Swapping side chains on a minibinder for plasmid replication protein C

The target is the plasmid replication protein C C-terminal domain-containing protein from Maritimibacter, or possibly one domain of it.

Target sequence: MRGTNLPSNLVLSTCPEILTYAQGDIRSWHDLARLADIVRPMMGITTDVWETAMDTMGAIEASIVIAAVLERFSEIKNPGAYLRTLTIRSKERHFSSSPMVMALGRRTAA

Starting binder sequence: MKEFEKLEKEIKKIKNEKEFKKLAKKLLKFMKKAKTKEEKIQVLKLFKLLKKSYAKNFKNRDEFLDFLLEVFSNQ

A model of the two together, with the target as the first chain:
Amino acid sequence: MRGTNLPSNLVLSTCPEILTYAQGDIRSWHDLARLADIVRPMMGITTDVWETAMDTMGAIEASIVIAAVLERFSEIKNPGAYLRTLTIRSKERHFSSSPMVMALGRRTAA
Amino acid sequence: MKEFEKLEKEIKKIKNEKEFKKLAKKLLKFMKKAKTKEEKIQVLKLFKLLKKSYAKNFKNRDEFLDFLLEVFSNQ
């Protein structure tokens, strides 16, 4: 598992906020990655932090993280610093986006 | 903030692509300077309003992503 073992429909159902920025339907991980690339500057995440995250955890995993962070945007003080921390944990094999998405799903299913 | 209310009014009045580019760049600068969660949330809401205004003024919504990519790549 490269750290993205989630079905795409689960990510999209749990993380609807990023979809409000889409121009059309999101039908693939590639579509999600394109959307995340546009949205992350709006969240104040610098290109350097974003590119390092993608190089470390992969574009799909990083894009899932963007979607999840956006759902919690009001709770996260510094999204760029948060992503940098997750990138470091990913290098050390201490991070997967799956628990992050599952926690968001439990908030809506309760 | 009176400044965010002013920006909201400006976004609703935009009629051309040059004005959208200027506003997108301005909002990005505000996000970089934002210090509080409230300020950051307000800037993000303004980006949503900008997207909505763009869709009203330009029937081809596929161009909005290309527009934003151009603006953000120069920042």

Every structure and binding effect described here is computed, and however reasonable it looks, none has been measured.

The first trial, K37T + D62E + F72L, scores below the starting design. These swaps put a small polar residue on the binder's third helix, and a longer acid and a leucine on its fourth. Neither design settles into a reliable position on the target, so there are no contacts to explain the drop. The starting design remains the baseline, the best design so far, on which each trial is built.

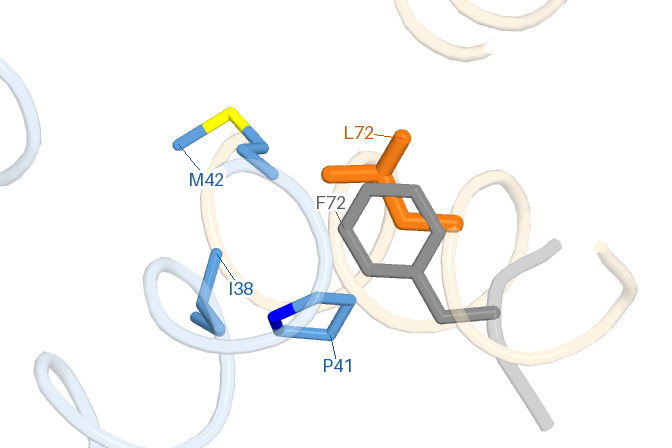
F72L near target I38, P41 and M42, with the old side chain in gray, the new one in orange and the target's residues in blue. Only one of the repeated predictions is pictured each time, with dashes for its possible hydrogen bonds; a bond that most other predictions lack is treated as absent in the text.

M31Q + N60D + R61K also ranks worse. It makes a spot on the second helix polar, adds a negative charge to a loop and trades one positive side chain for another at the start of the fourth helix. The binder's placement is still uncertain, and no one swap can be blamed.

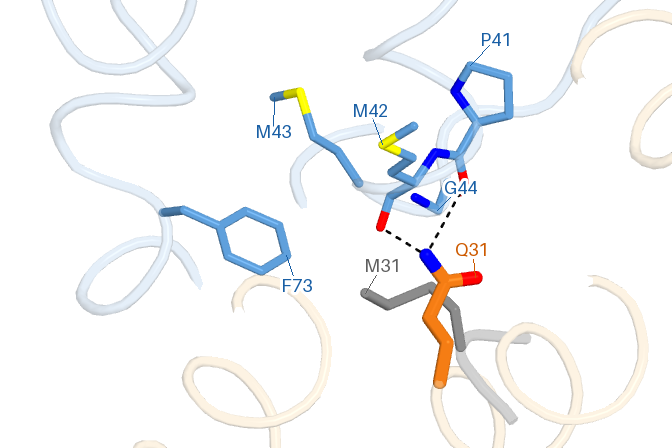
M31Q with target P41, M42, M43, G44 and F73.

K37Q is predicted to boost binding. With lysine here the binder has no dependable pose, but with glutamine it docks, and Q37 hydrogen bonds to the backbone of target F73 and I76 while resting against target S74. A neutral amide can both donate and accept hydrogen bonds, which probably suits the exposed backbone at the end of this target helix. K37Q joins the baseline.

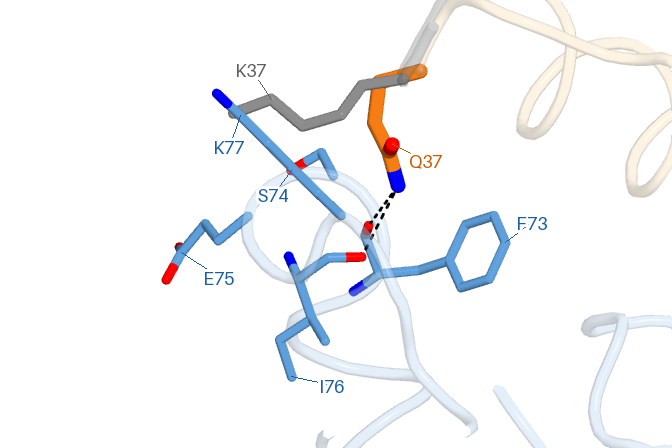
K37Q beside the target stretch from F73 to K77.

Q42R leaves the ranking about where it is. Neither glutamine nor arginine makes lasting contact with the target from this spot on the third helix, so the added charge seems to have nothing to act on. The baseline keeps Q42.

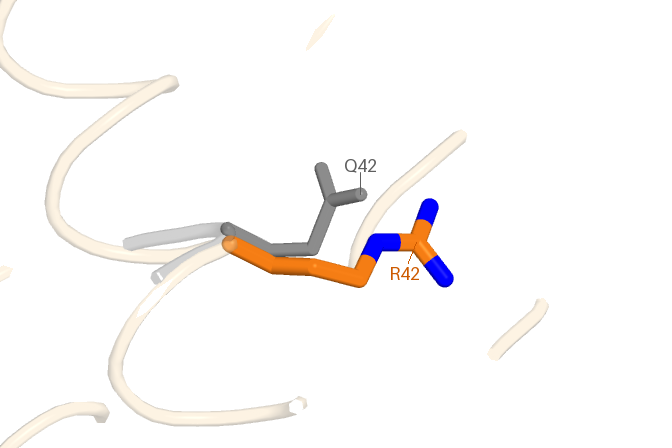
Q42R, with no target residue close enough to draw.

Next comes Q37L + K48F + L68G, which scores far below the baseline, and the binder no longer docks reliably. Leucine cannot make the side-chain hydrogen bonds of Q37. Phenylalanine cannot replace the salt bridge to target E17 made by binder K48, which also lies against target T20 and Y21. Glycine removes the side chain that covers target I38 and tends to loosen a helix. Any of these could be costly, and the trial does not separate them.

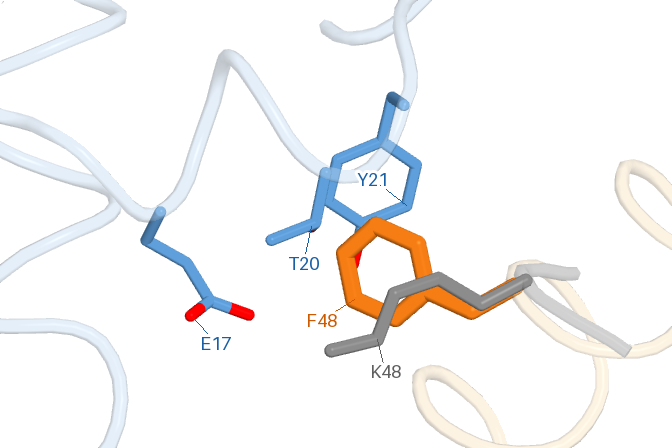
K48F, laid onto the earlier design's pose, with target E17, T20 and Y21.

K40R is predicted to be harmless, with no real gain. On the third helix, binder K40 leans on target F73 and hydrogen bonds to the backbone of target K77. Arginine keeps the contact with the ring and loses the hydrogen bond, which suggests that this bond is dispensable when the side chain stays long and positive. The lysine stays.

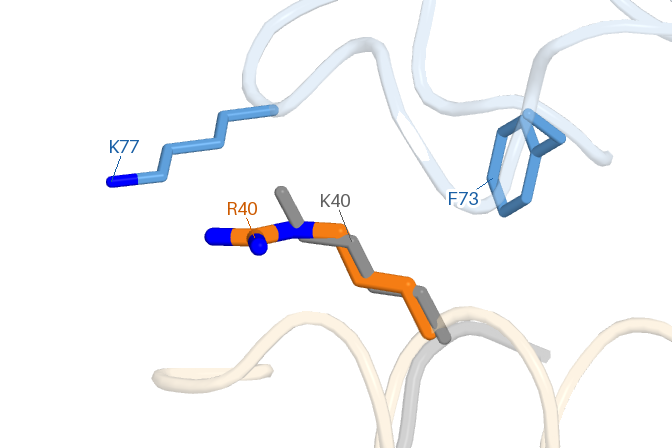
K40R with target F73 and K77.

M31Q + Y54L + R61K ranks better. Binder M31 sits against target M42, M43 and F73, whereas Q31 only grazes target P41 through G44. Position 54, on the third helix, has no persistent target contact as either residue. At position 61, lysine keeps the arginine's contact with target Q23 and adds a hydrogen bond to the backbone of target D25 and a salt bridge to target D31.

Nearby contacts shift too. Binder D62 gains a salt bridge and a backbone hydrogen bond with target R34, though it also comes close to the like charge of target D31. Binder K51 lets go of target A22 and Q23, and binder L65 leaves target I38. The new charge pairs may contribute, but no single swap can take the credit. All three carry forward, including two that were part of a losing set before Q37 was in place.

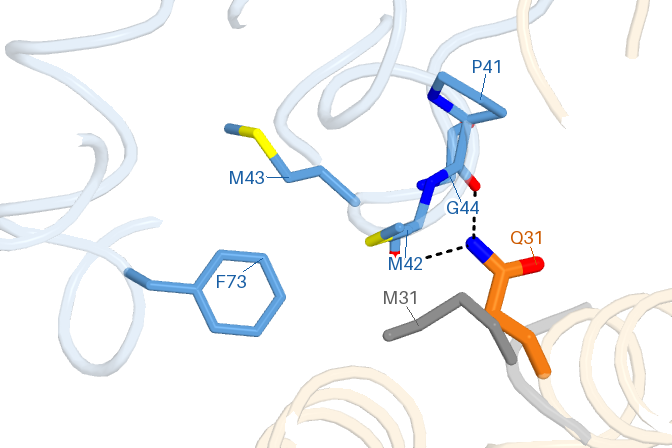
M31Q near target P41 through G44 and F73.

With A24V, the score hardly moves. This position on the second helix has no stable contact with the target before or after. Elsewhere, binder F72 replaces binder L28 against target P41, binder K51 moves its hydrogen bond from the backbone of target T20 to that of Y21, and binder K61 loses its bond to target D25. These shifts appear to be minor or to cancel, and A24 is retained.

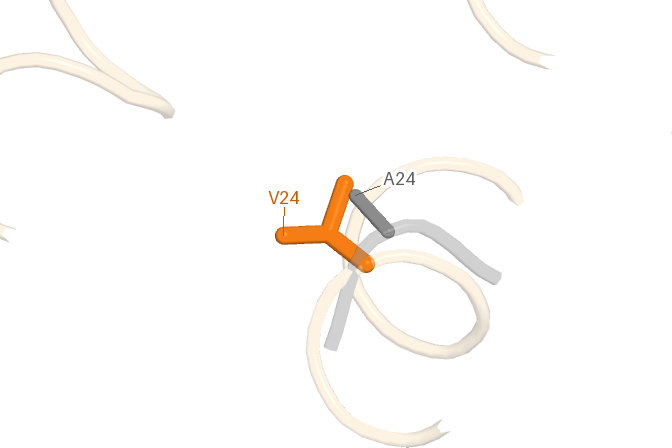
A24V, which has no target residue near enough to show.

D66N is expected neither to help nor to hurt. On the fourth helix, binder D66 forms a salt bridge with target R34, which the neutral asparagine only brushes. The backbone hydrogen bond between binder D62 and that arginine also goes. The salt bridge from D62 may be enough to satisfy R34, leaving D66 with little to add. The baseline is unchanged.

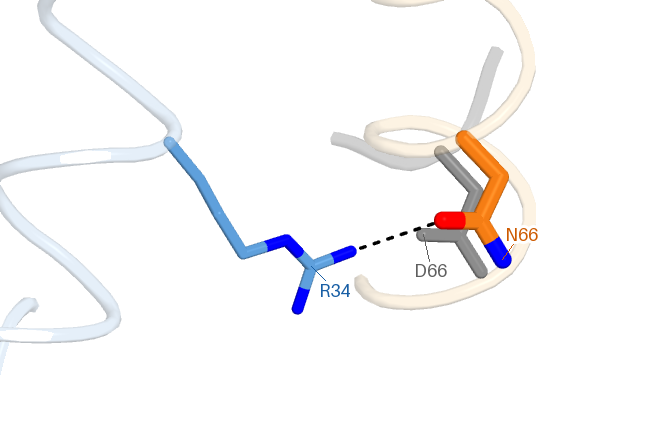
D66N next to target R34.

L68P is predicted to be very harmful. Binder L68 makes a hydrophobic contact with target I38, and with proline there the binder has no trustworthy placement. Proline lacks the backbone NH that a helix needs, so it probably distorts the fourth helix as well as giving up the contact. That fits the earlier result involving glycine, although neither variant separates the value of the contact from that of an intact helix.

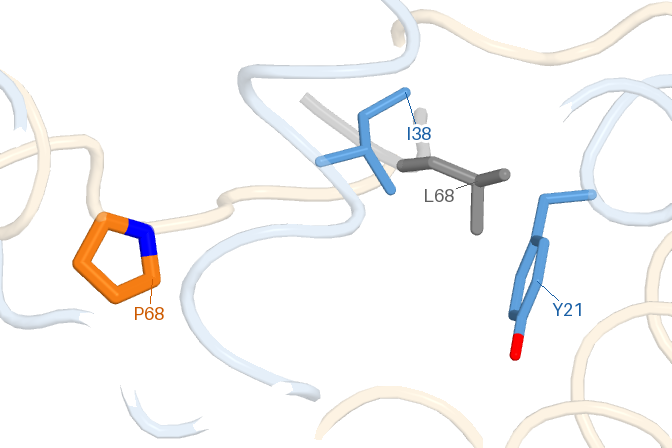
L68P, overlaid on the earlier design's pose, with target Y21 and I38.

K48T is predicted to diminish binding. In the baseline, binder K48 reaches from the third helix to form a salt bridge with target E17, hydrogen bond to target T20 and lie against target Y21. Threonine manages only a hydrogen bond to Y21. Farther off, binder K61 loses touch with target Q23, and binder L69 with target D37. Length and positive charge both seem useful here, and the lysine is kept.

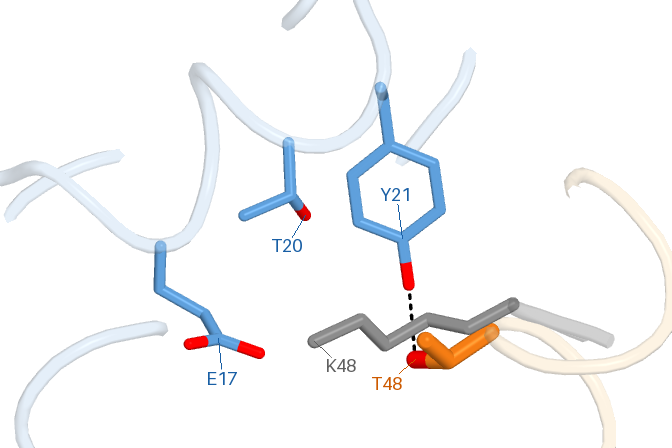
K48T with target E17, T20 and Y21.

K40I ranks far worse. Isoleucine still touches target F73 but cannot hydrogen bond to the backbone of target K77. Arginine lost that bond at no evident cost, so its absence alone is a poor explanation. This time the surrounding interface rearranges: binder L27, L28 and Q31 move onto target M42, while L28 leaves target P41, binder I41 leaves target S74 and binder K51 releases target T20. A short, branched, uncharged side chain may seat the binder less well than a long, positive one. The swap is dropped.

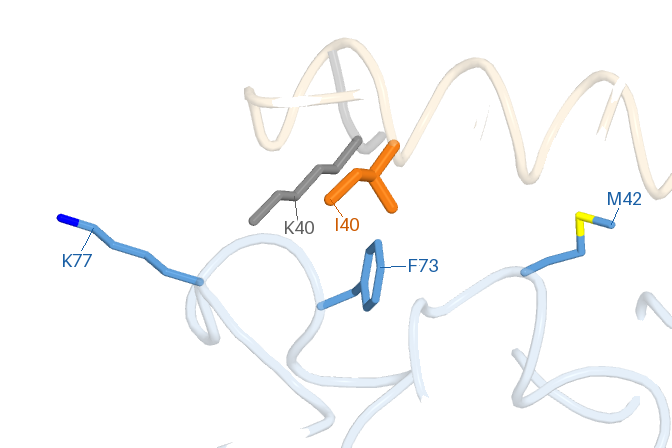
K40I with target M42, F73 and K77.

Q75N scores level with the baseline. The binder's C-terminal residue hydrogen bonds to target T47 through its own backbone, and the asparagine version adds a backbone bond to target R40. Since these bonds do not use the side chain, shortening it plausibly matters little. Q75 stays.

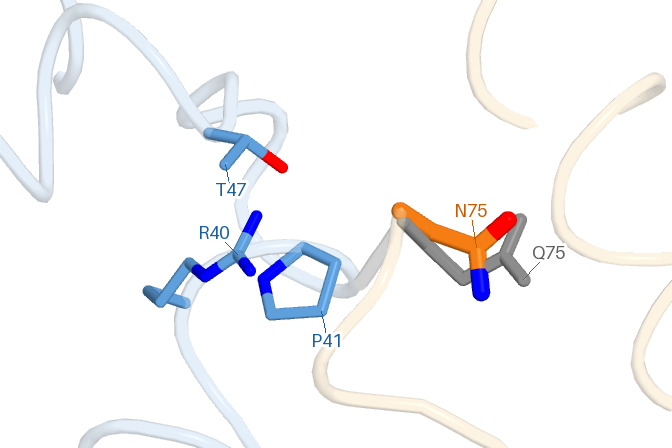
Q75N near target R40, P41 and T47.

Reversing an earlier swap with K61R makes little difference to the ranking. Arginine keeps the hydrogen bond to the backbone of target D25 and the salt bridge to target D31. It lies along target G24 and D25 instead of Q23, and approaches the positive charges of target R27 and R34. Either basic residue seems to serve, which suggests that R61K alone did not drive the gain from M31Q + Y54L + R61K. The baseline keeps lysine.

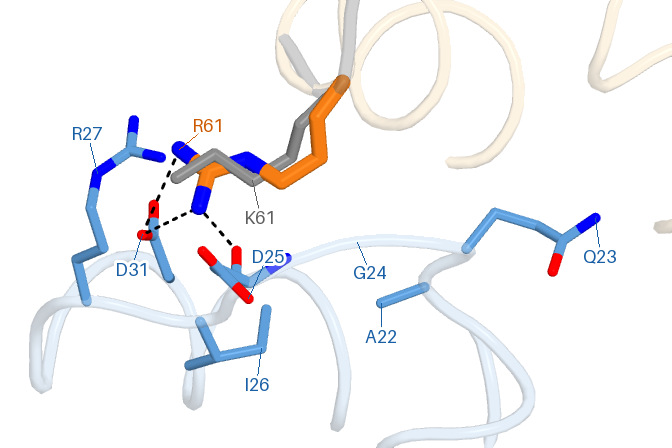
K61R beside target A22 through R27 and D31.

L44R is expected to hurt badly. Binder L44, on the third helix, nestles against target M42 and F73. Arginine still touches F73 and even gains a salt bridge to target E17, but it gives up M42, while binder L28 comes off target P41 and binder I41 comes off F73. The likely lesson is that a new salt bridge cannot make up for putting a charge into a hydrophobic patch. The leucine remains.

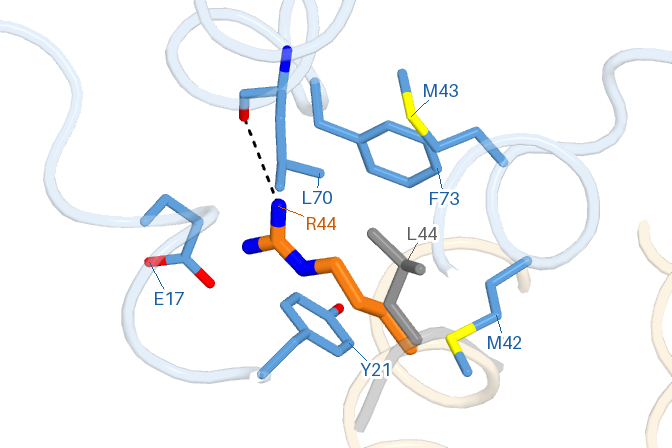
L44R among target E17, Y21, M42, M43, L70 and F73.

K51V scores above the baseline. On the third helix, binder K51 hydrogen bonds to the backbone of target T20 and rests on target Y21, and valine keeps only the contact with Y21. The hydrogen bonds from binder Q37 to target I76 and from binder K48 to T20 disappear too, so the contacts do not readily explain the gain. A compact nonpolar group may simply be cheaper to hold against the tyrosine than a flexible, charged one. K51V is carried forward.

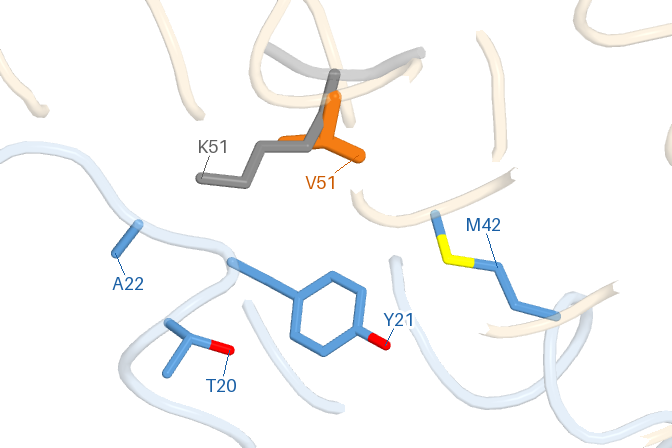
K51V with target T20, Y21, A22 and M42.

The best design overall is the starting binder with M31Q + K37Q + K51V + Y54L + R61K. It ranks far better than the start and has a confidently predicted interface.

Final binder sequence: MKEFEKLEKEIKKIKNEKEFKKLAKKLLKFQKKAKTQEEKIQVLKLFKLLVKSLAKNFKNKDEFLDFLLEVFSNQ

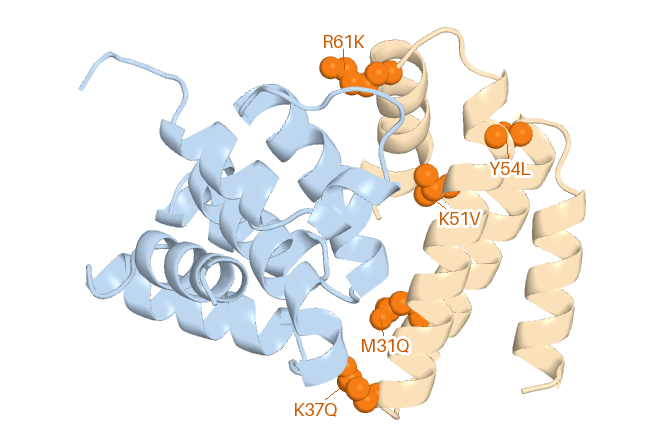
The final complex, with the target in pale blue, the binder in pale orange and the side chains that differ from the start as orange spheres.

For this target, the predictions favor a hydrophobic center built from the binder's third and fourth helices. Binder I41, L44 and F47 cover the patch formed by target M42 and F73, while binder L65, L68, L69 and F72 line the target helix from R34 to M42. Beside that center, they favor glutamine at binder position 37 for the backbone of target F73, a long positive side chain at 40, lysine at 48 for target E17 and valine at 51 against target Y21. Either lysine or arginine at 61 can pair with target D31. Binder D62 and D66 meet target R34, though the charge at 66 looks optional, and the swaps tried at binder positions 24, 42 and 75 matter little.

The predictions argue against a charge at binder position 44, short branched side chains at 40 or 48, and helix breakers at 68. They also caution against judging a swap by the polar bonds it adds, since L44R gains a salt bridge and ranks far worse, while K51V gives up hydrogen bonds and ranks better.